The target is a regulatory protein from Gammaproteobacteria, possibly a single domain of it. Its binding site is mostly helical, with hydrophobic patches, charged side chains and an adjoining loop. The binder is an antibody Fv.

Target sequence: MENLKHIIDSLGAAKVADLCGLSVRAVYKWRTSNSLPRTEYTGETRYSEILSQALEGSVSAEEIRHFSKPIKSGSAIIA

Starting Fv: VH: QVQLVQSGAEVKKPGASVKVSCKASGYKSIIDVIHWVRQAPGQGLEWIGKIDRRSGKTHFNQKFEDRATLTVDRSTSTVYMELSSLRSEDTAVYYCAKATVKSDLYWGQGTTVTVSS VL: DIQMTQSPSSLSASVGDRVTITCRTSGNVYKFLAWYQQKPGKAPKLLIYNANNLADAVPSRFSGSGSGTDYTLTISSLQPEDFATYYCQHRSSTSSTFGGGTKVEIK

Folding the sequences together gives this model.
Amino acid sequence: MENLKHIIDSLGAAKVADLCGLSVRAVYKWRTSNSLPRTEYTGETRYSEILSQALEGSVSAEEIRHFSKPIKSGSAIIA
Amino acid sequence: QVQLVQSGAEVKKPGASVKVSCKASGYKSIIDVIHWVRQAPGQGLEWIGKIDRRSGKTHFNQKFEDRATLTVDRSTSTVYMELSSLRSEDTAVYYCAKATVKSDLYWGQGTTVTVSS
Amino acid sequence: DIQMTQSPSSLSASVGDRVTITCRTSGNVYKFLAWYQQKPGKAPKLLIYNANNLADAVPSRFSGSGSGTDYTLTISSLQPEDFATYYCQHRSSTSSTFGGGTKVEIK
Repeated sequence: MENLKHIIDSLGAAKVADLCGLSVRAVYKWRTSNSLPRTEYTGETRYSEILSQALEGSVSAEEIRHFSKPIKSGSAIIA
Repeated sequence: QVQLVQSGAEVKKPGASVKVSCKASGYKSIIDVIHWVRQAPGQGLEWIGKIDRRSGKTHFNQKFEDRATLTVDRSTSTVYMELSSLRSEDTAVYYCAKATVKSDLYWGQGTTVTVSS
Repeated sequence: DIQMTQSPSSLSASVGDRVTITCRTSGNVYKFLAWYQQKPGKAPKLLIYNANNLADAVPSRFSGSGSGTDYTLTISSLQPEDFATYYCQHRSSTSSTFGGGTKVEIK
């Protein structure tokens, strides 16, 4: 099963940082939390598209966003 | 460590089809995508399409979409590129190339396809 | 579809010259751009990946730069073995495109 941690480990944190225009520390935070920042879900950033492109489309940007969604205590409330 | 071996040269008449094989061996990766690229004599590189060997999903250069077929035999780790309705302009060296997590393409040795009457 | 305009189509230069080859894309490729060297009768060889990263075992006289839609391959001091044709390439989730190539001839 694919997840963001596995994707980062497979591509390498340095490569992900370079492609996304981020520090390596920021990418390690993604790896640790297994989540992308909220800006990805507001449409402000395109990190999932960049990751999918680096993977030759083997995992879609939509799939990456799906399994990388941040989890917070308030976010556990179902409508 | 990644090794791509292609089938041998082909000579075909206009209107025929050709099927080129590419056996890719090597390391398991999150990426298992094989590209096909051709090069006519004295010309540049032209992308034909790609196939994901795990899912079988394909994408094509629109120029080839109605004549090219990519398939995979997972039991032998072999992909096939078939080009139908051949014309003399299809005379080229056909390469398969495996994408890697390092953004490289590891190339096969090439297969010369000659289309002549 | 991303179109790739590579220039010049050919050039002649002397050993020791600085050579610059450009690749202009029809849309932002986000540094998903590679440079390849091809010698007659051989498959292409990767020089630069992701716009500015030197591939393994490639001499440091090769470098890549650029972002957005404008990318450059530079050979800082041309050597006799650098006579070849050079291609830029973009790959996306669903496609790939090659530039038209640049033939480098030694004067």

Binder residues are marked HC (heavy chain) or LC (light chain) and numbered sequentially along each chain; unmarked residues are the target's. All structures and binding effects here are model predictions, not experimental results. Each round modifies the reference, the best design so far, and is compared with it.

Round 1 makes the replacement LC Asn50Glu in CDR-L2, where the asparagine rests against Leu19. Predicted affinity is essentially unchanged, and the reference stays. The glutamate forms a salt bridge with Lys15 but also lies near Asp18, so attraction and repulsion may cancel.

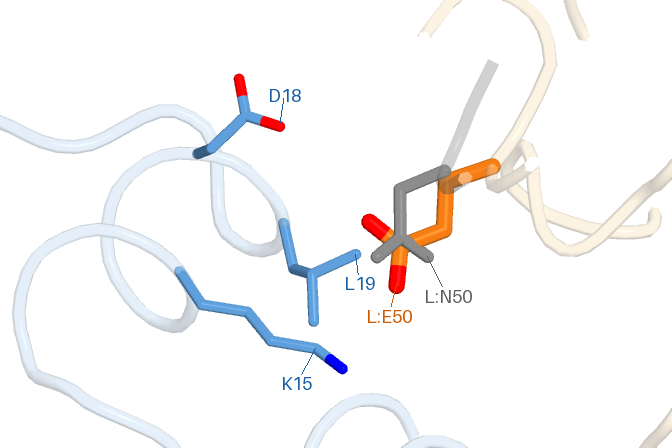
LC Asn50Glu beside Lys15, Asp18 and Leu19, with the old side chain gray, the new one orange and target residues blue. Here and below, any dashes link polar atoms that lie close in one sampled model; the text counts only contacts that most of the models share.

Round 2 tries HC Ile31Tyr in CDR-H1, where the isoleucine packs against Leu55 and Glu56. The result is a predicted loss. Tyrosine keeps Leu55 but trades Glu56 for Ser58, and neighboring HC Ile30 loses Leu55. The larger ring probably disturbs the fit.

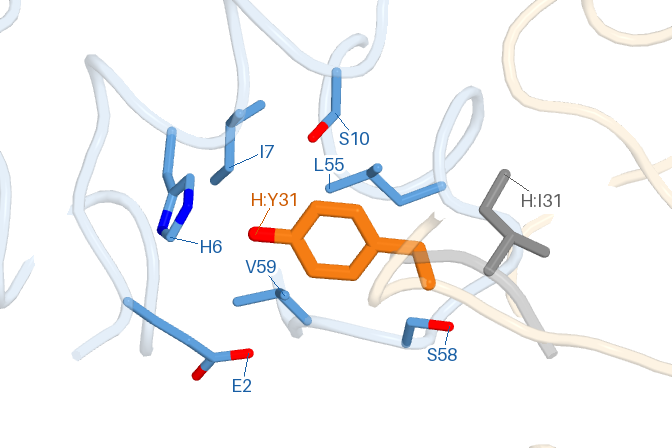
HC Ile31Tyr with Leu55, Ser58 and nearby target residues.

In round 3, HC Asp52His replaces a CDR-H2 residue that only grazes Ser58. It is predicted to be harmless but brings no gain and is not kept. Histidine lies against Gly57 while HC Val33 loses touch with Glu56, possibly an even trade.

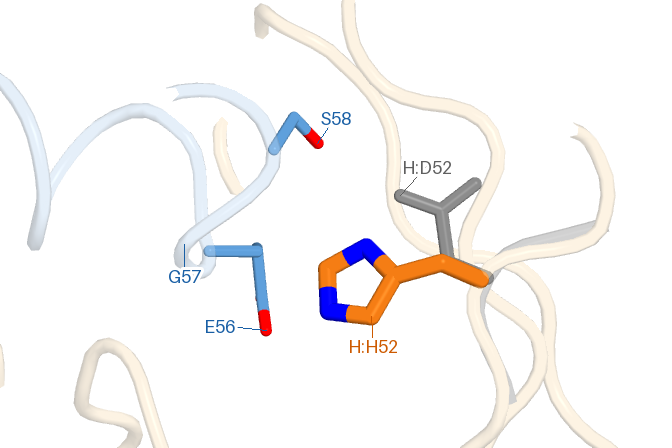
HC Asp52His near Glu56, Gly57 and Ser58.

Round 4 combines HC Arg54Lys, LC Phe32His and LC Ser93Gly. The arginine brushes Glu2 and Ser58, the phenylalanine packs against Leu19, Ile50, Gln53 and Ala54, and the serine hydrogen-bonds to Ser52 and Gln53. Predicted affinity is much lower. Histidine keeps the ring's partners and adds hydrogen bonds, but glycine loses the serine's bonds and lysine makes no stable contact. A polar ring may suit this largely hydrophobic patch poorly, though its effect is not isolated.

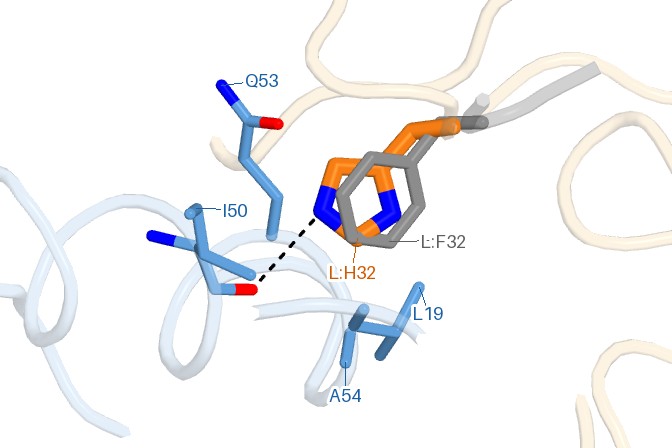
LC Phe32His among Leu19, Ile50, Gln53 and Ala54.

Round 5 introduces HC Val33Leu, HC Lys50Gln, LC Phe32Leu and LC Ser93Phe. The valine packs against Glu56 and the lysine forms a salt bridge with it, while the LC residues hold the patch around Gln53. A large predicted loss follows. No reliable binding pose emerges, perhaps because both areas are disturbed at once.

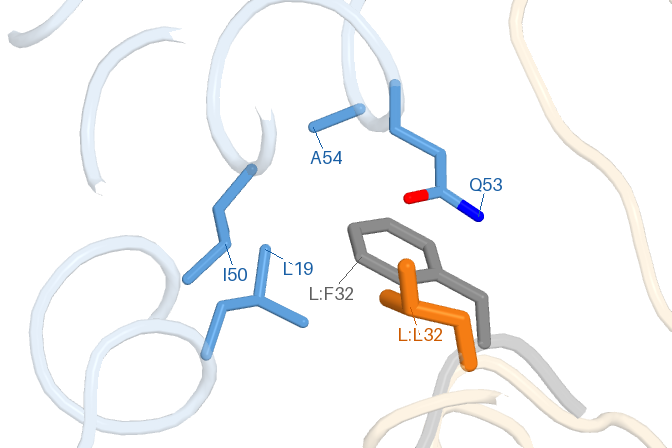
LC Phe32Leu, laid onto the earlier design's pose, with Leu19, Ile50, Gln53 and Ala54.

Round 6 tests HC Lys50Ser, LC Ser92Gly and LC Ser93Arg, altering the lysine paired with Glu56 and the CDR-L3 serines that contact Gln53. The set is predicted to be harmful. The salt bridge disappears, glycine hardly reaches Gln53, and arginine lies on Gly57 without the old hydrogen bonds. These missing polar contacts plausibly explain the drop.

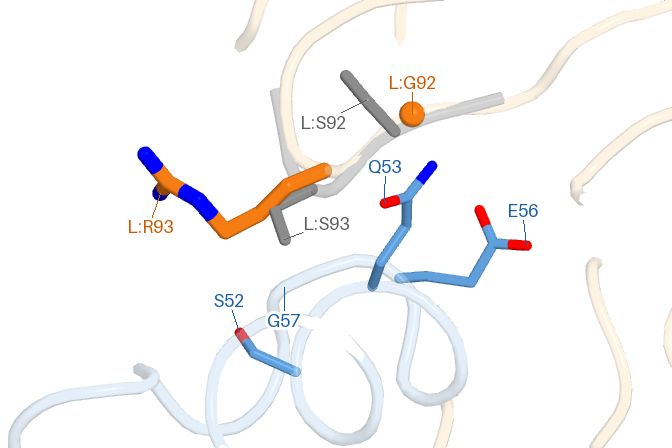
LC Ser93Arg and LC Ser92Gly near Ser52, Gln53, Glu56 and Gly57.

Round 7 returns to the asparagine on Leu19 with LC Asn50Asp. Predicted affinity holds level, so the reference stands. Aspartate pairs with Lys15, and LC Lys31 with Asp18. As in round 1, an acid here gains nothing, perhaps because it gives up the Leu19 packing and exposed salt bridges compete with water.

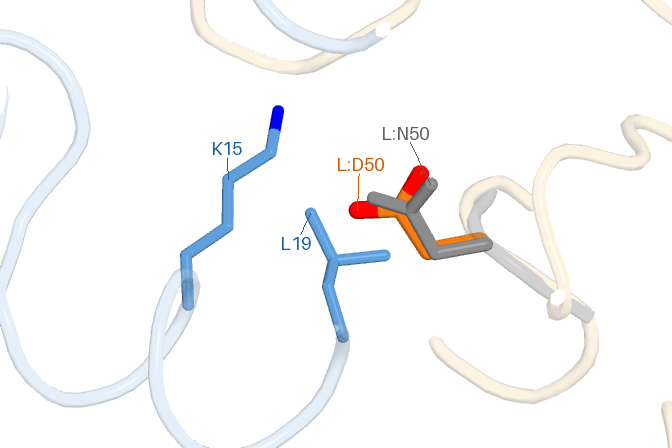
LC Asn50Asp with Lys15 and Leu19.

Round 8 makes HC Val33Asp, HC Ala99Met, HC Lys102Pro and LC Asn52Thr. Valine and alanine both pack against Glu56; lysine and asparagine skim Lys15 and Asp18, respectively. Predicted affinity falls sharply. The pose is too uncertain to read contacts from, but an acid and a bulky side chain beside Glu56 could repel and crowd it.

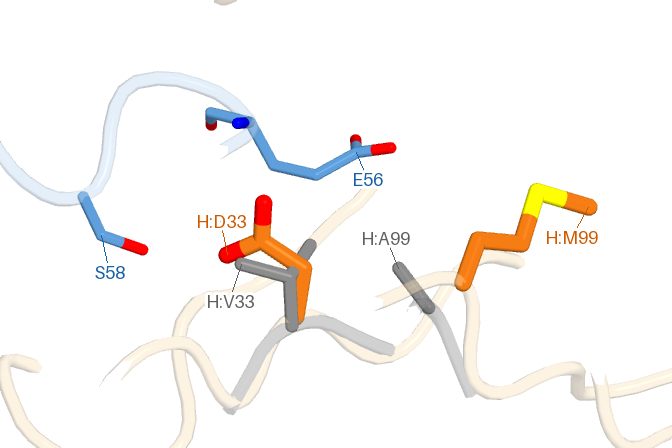
HC Val33Asp and HC Ala99Met, laid onto the earlier design's pose, near Glu56 and Ser58.

Round 9 brings together HC Val101Pro, LC Tyr30Ile, LC Asn52Arg and LC Ser93Val. The CDR-H3 valine packs on Ser10 and hydrogen-bonds through its backbone to Lys15. Tyrosine and asparagine lightly touch Arg46 and Asp18, respectively, and serine bonds to Ser52 and Gln53. This is a predicted gain, and all four enter the reference.

Proline packs on Leu11 and keeps the backbone bond, isoleucine grazes Leu19, and the new valine covers Ser52, Gln53 and Gly57. The arginine and LC Lys31 form salt bridges with Asp18. Better packing and charge matching may both contribute, but no single replacement can be credited.

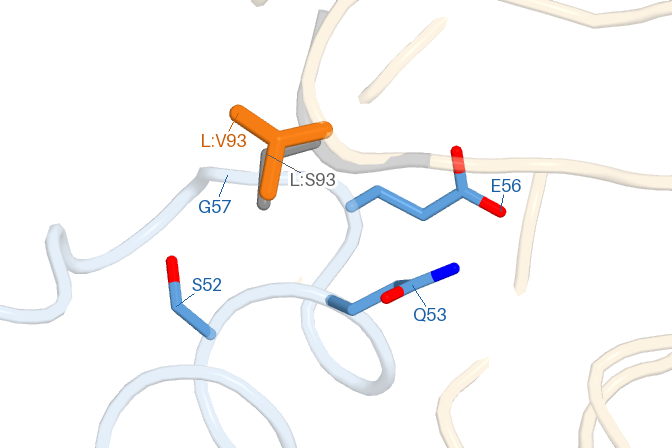
LC Ser93Val with Ser52, Gln53, Glu56 and Gly57.

Round 10 applies HC Pro101Leu, LC Val29Gly and LC His90Lys. Proline sits on Leu11, valine has no lasting target contact, and histidine just reaches Gln53. The predicted loss is large. Leucine keeps the Lys15 bond but not the Leu11 packing, and LC Arg52 loses Asp18. Neither new LC residue holds the target, so they may act by reshaping their loops.

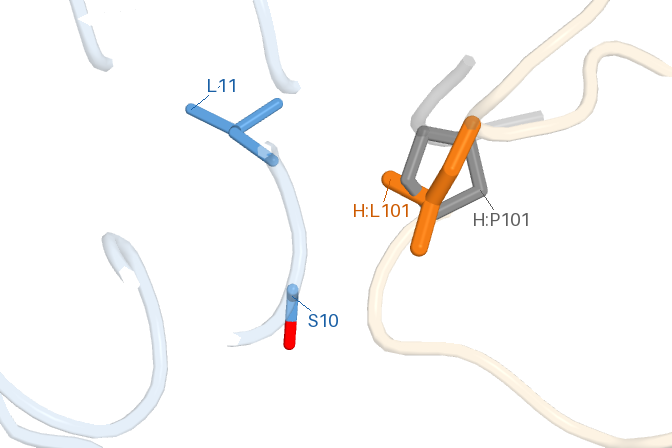
HC Pro101Leu near Ser10 and Leu11.

Round 11 comprises HC Asp52Gln, HC Ser103Gly, LC Phe32Tyr and LC Asn50Asp. The old residues, in order, graze Ser58, hydrogen-bond to Lys15, cover the Leu19 and Ile50 patch, and rest on Leu19. Together the replacements are predicted to be very harmful. Glutamine and tyrosine bond to the backbones of Gly57 and Ile50, and aspartate pairs with Lys15. However, the serine's bond and the ring's packing on Ile50 vanish, as do bonds from LC Asn53 to Asp18 and LC Arg91 to Gln53. The new polar contacts apparently cannot compensate.

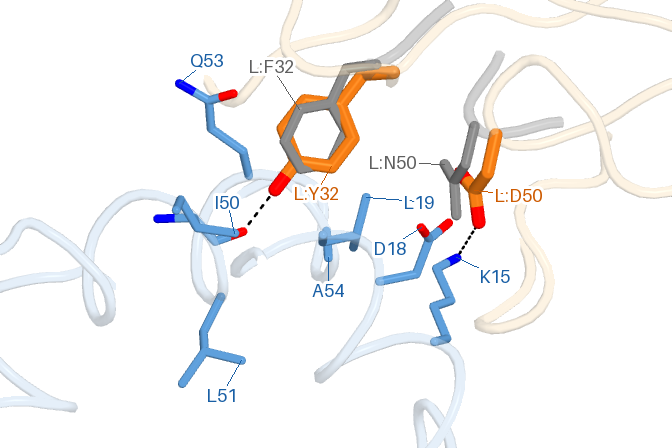
LC Phe32Tyr and LC Asn50Asp with Lys15, Leu19, Ile50, Gln53 and nearby target residues.

Round 12 uses HC Val33Asp, HC Asp52Glu and LC Val93Lys. The HC valine contacts Glu56, the aspartate skims Ser58, and the LC valine packs on Ser52, Gln53 and Gly57. Predicted affinity is far lower. The new aspartate sits close to Glu56, glutamate finds no steady partner, and lysine makes only glancing contact. Charge repulsion and lost packing are likely causes.

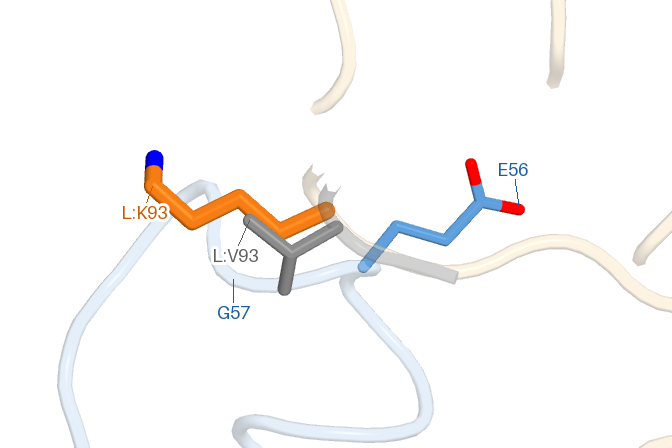
LC Val93Lys near Glu56 and Gly57, with the old binder laid onto the new pose.

Round 13 makes HC Ile31Leu, HC Pro101Tyr, LC Ser92Gln and LC Val93Leu. Isoleucine contacts Leu55 and Glu56, proline contacts Leu11 and Lys15, and both LC residues lie against Gln53. The outcome is a predicted loss. Tyrosine spans Ser10, Leu11 and Leu55, glutamine bonds to Gln53, and the HC leucine keeps the same partners. Yet the LC leucine barely engages and HC Ile30 loses Ile7 and Ser10, suggesting that added bulk displaces existing packing.

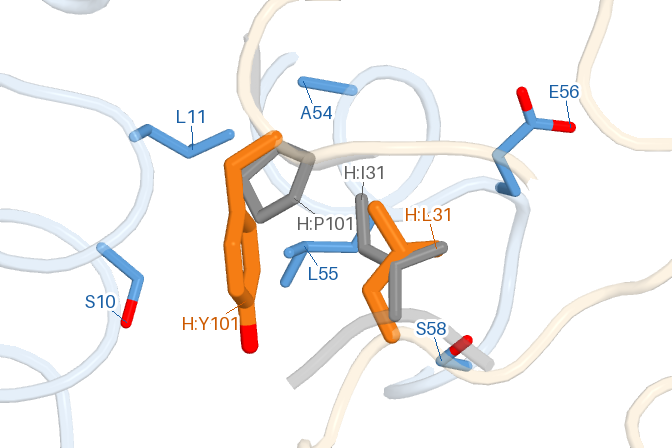
HC Pro101Tyr and HC Ile31Leu with Ser10, Leu11, Leu55, Glu56 and nearby target residues.

Round 14 is LC Phe32Ser alone, at the ring lying on Leu19, Ile50, Gln53 and Ala54. Predicted affinity drops steeply. Serine only brushes Gln53, and LC Arg91 and LC Val93 lose contacts with that residue too. The ring seems both to cover the hydrophobic patch and to keep its neighbors in place.

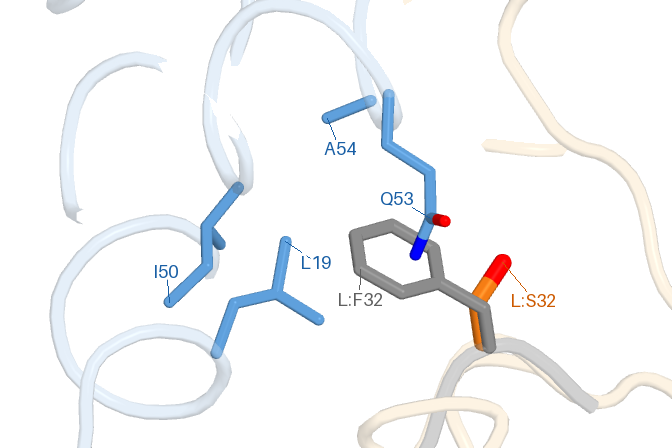
LC Phe32Ser with Leu19, Ile50, Gln53 and Ala54.

Round 15 combines HC Asp104Leu, HC Leu105Glu and LC Asn53Phe. Neither HC residue has a stable target contact, while the asparagine hydrogen-bonds to Asp18. The set is predicted to be helpful and is carried forward. Phenylalanine packs against Lys15 and Asp18, and framework residue LC Tyr49 also settles on Lys15, although HC Pro101 and HC Ser103 lose their bonds to it. Aromatic packing along the lysine's hydrocarbon stem may help, but the HC replacements, still out of contact, could act indirectly.

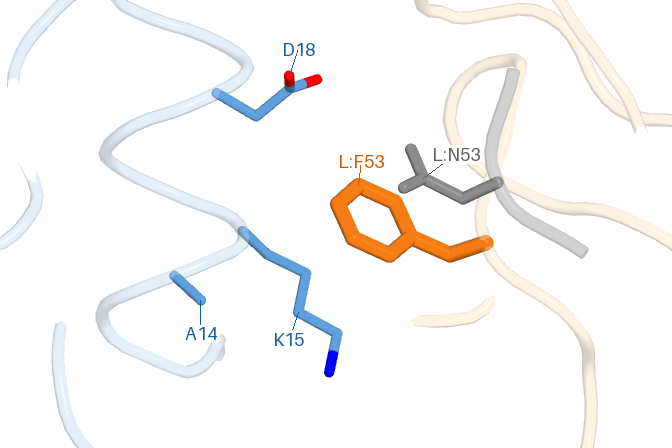
LC Asn53Phe beside Ala14, Lys15 and Asp18.

Round 16 tests LC Arg91Ser in CDR-L3, where arginine forms a salt bridge with Glu56 and hydrogen-bonds to Gln53. Predicted affinity is higher, and this becomes the reference. Serine loses the salt bridge but keeps a backbone bond to Gln53. HC Pro101 regains its Lys15 bond and packs on Ser10, and LC Asn50 bonds to Lys15. With HC His35 and HC Lys50 already holding Glu56, the arginine may be dispensable, and a smaller residue may let the interface settle.

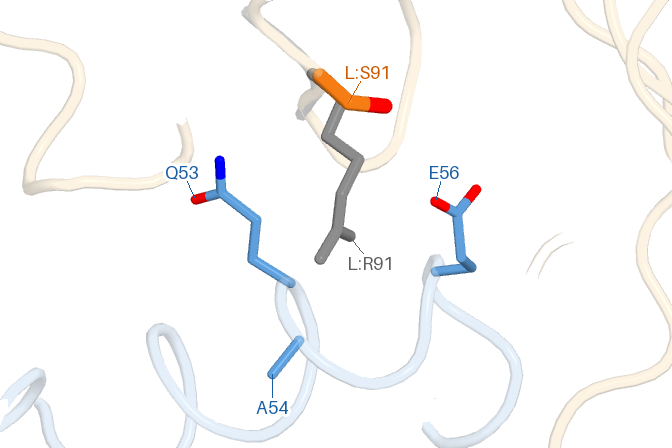
LC Arg91Ser near Gln53, Ala54 and Glu56.

Round 17 makes HC Ile30Phe, HC Ala99Thr, LC Tyr49Leu and LC His90Gly. Isoleucine packs against Glu2, His6, Ile7, Ser10 and Leu55, alanine against Glu56 and tyrosine against Lys15, while histidine grazes Gln53. A large predicted loss results. Phenylalanine misses Ile7, threonine and leucine scarcely touch their partners, and glycine has no steady contact. Packing appears to loosen in several places at once.

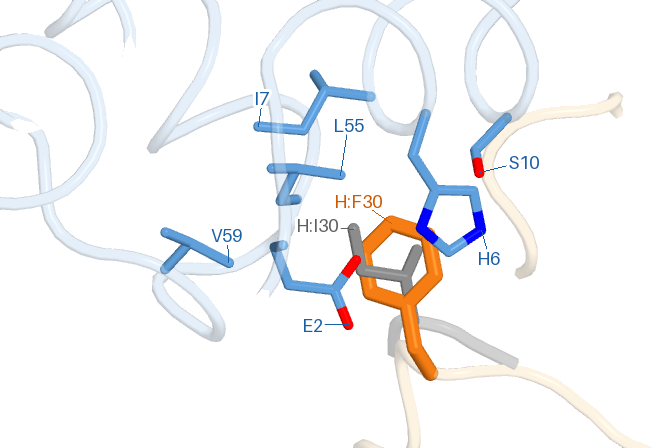
HC Ile30Phe with Glu2, His6, Ile7, Ser10, Leu55 and Val59.

The best design is the reference from round 16, with a confidently modelled interface and much higher predicted affinity than the start. It carries HC Val101Pro, HC Asp104Leu, HC Leu105Glu, LC Tyr30Ile, LC Asn52Arg, LC Asn53Phe, LC Arg91Ser and LC Ser93Val.

Final Fv: VH: QVQLVQSGAEVKKPGASVKVSCKASGYKSIIDVIHWVRQAPGQGLEWIGKIDRRSGKTHFNQKFEDRATLTVDRSTSTVYMELSSLRSEDTAVYYCAKATPKSLEYWGQGTTVTVSS VL: DIQMTQSPSSLSASVGDRVTITCRTSGNVIKFLAWYQQKPGKAPKLLIYNARFLADAVPSRFSGSGSGTDYTLTISSLQPEDFATYYCQHSSVTSSTFGGGTKVEIK

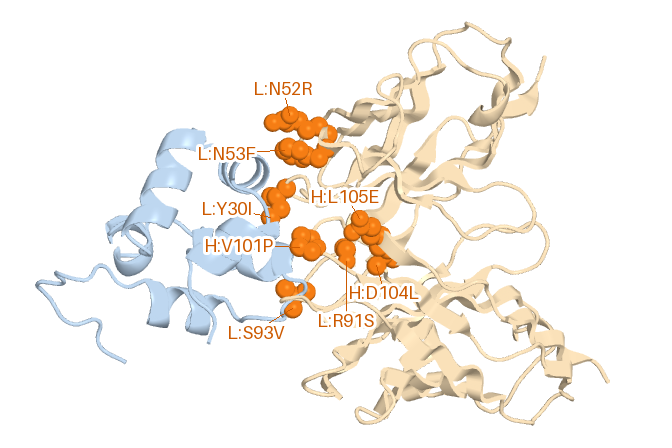
The whole final complex, target pale blue and binder pale orange, with side chains that differ from the start as orange spheres.

The predictions favor phenylalanine at LC 32 over the Leu19, Ile50 and Ala54 patch, and isoleucines at HC 30 and HC 31 against the Ile7 and Leu55 surface. Glu56 is best surrounded by HC His35, HC Lys50 and the small nonpolar HC Val33 and HC Ala99. Near Gln53, compact side chains are favored: serine at LC 91 and valine at LC 93. The best design also places HC Pro101 on Leu11, aromatic LC Tyr49 and LC Phe53 on Lys15, and basic LC Lys31 and LC Arg52 by Asp18, though these are not tested singly.

The clearest things to avoid are shrinking LC Phe32 to serine and enlarging HC Ile31 to tyrosine. Combinations that put an acid at HC 33 or remove HC Lys50 also lower predicted affinity. An extra salt bridge or hydrogen bond is no guarantee of a predicted gain, especially where it costs close packing.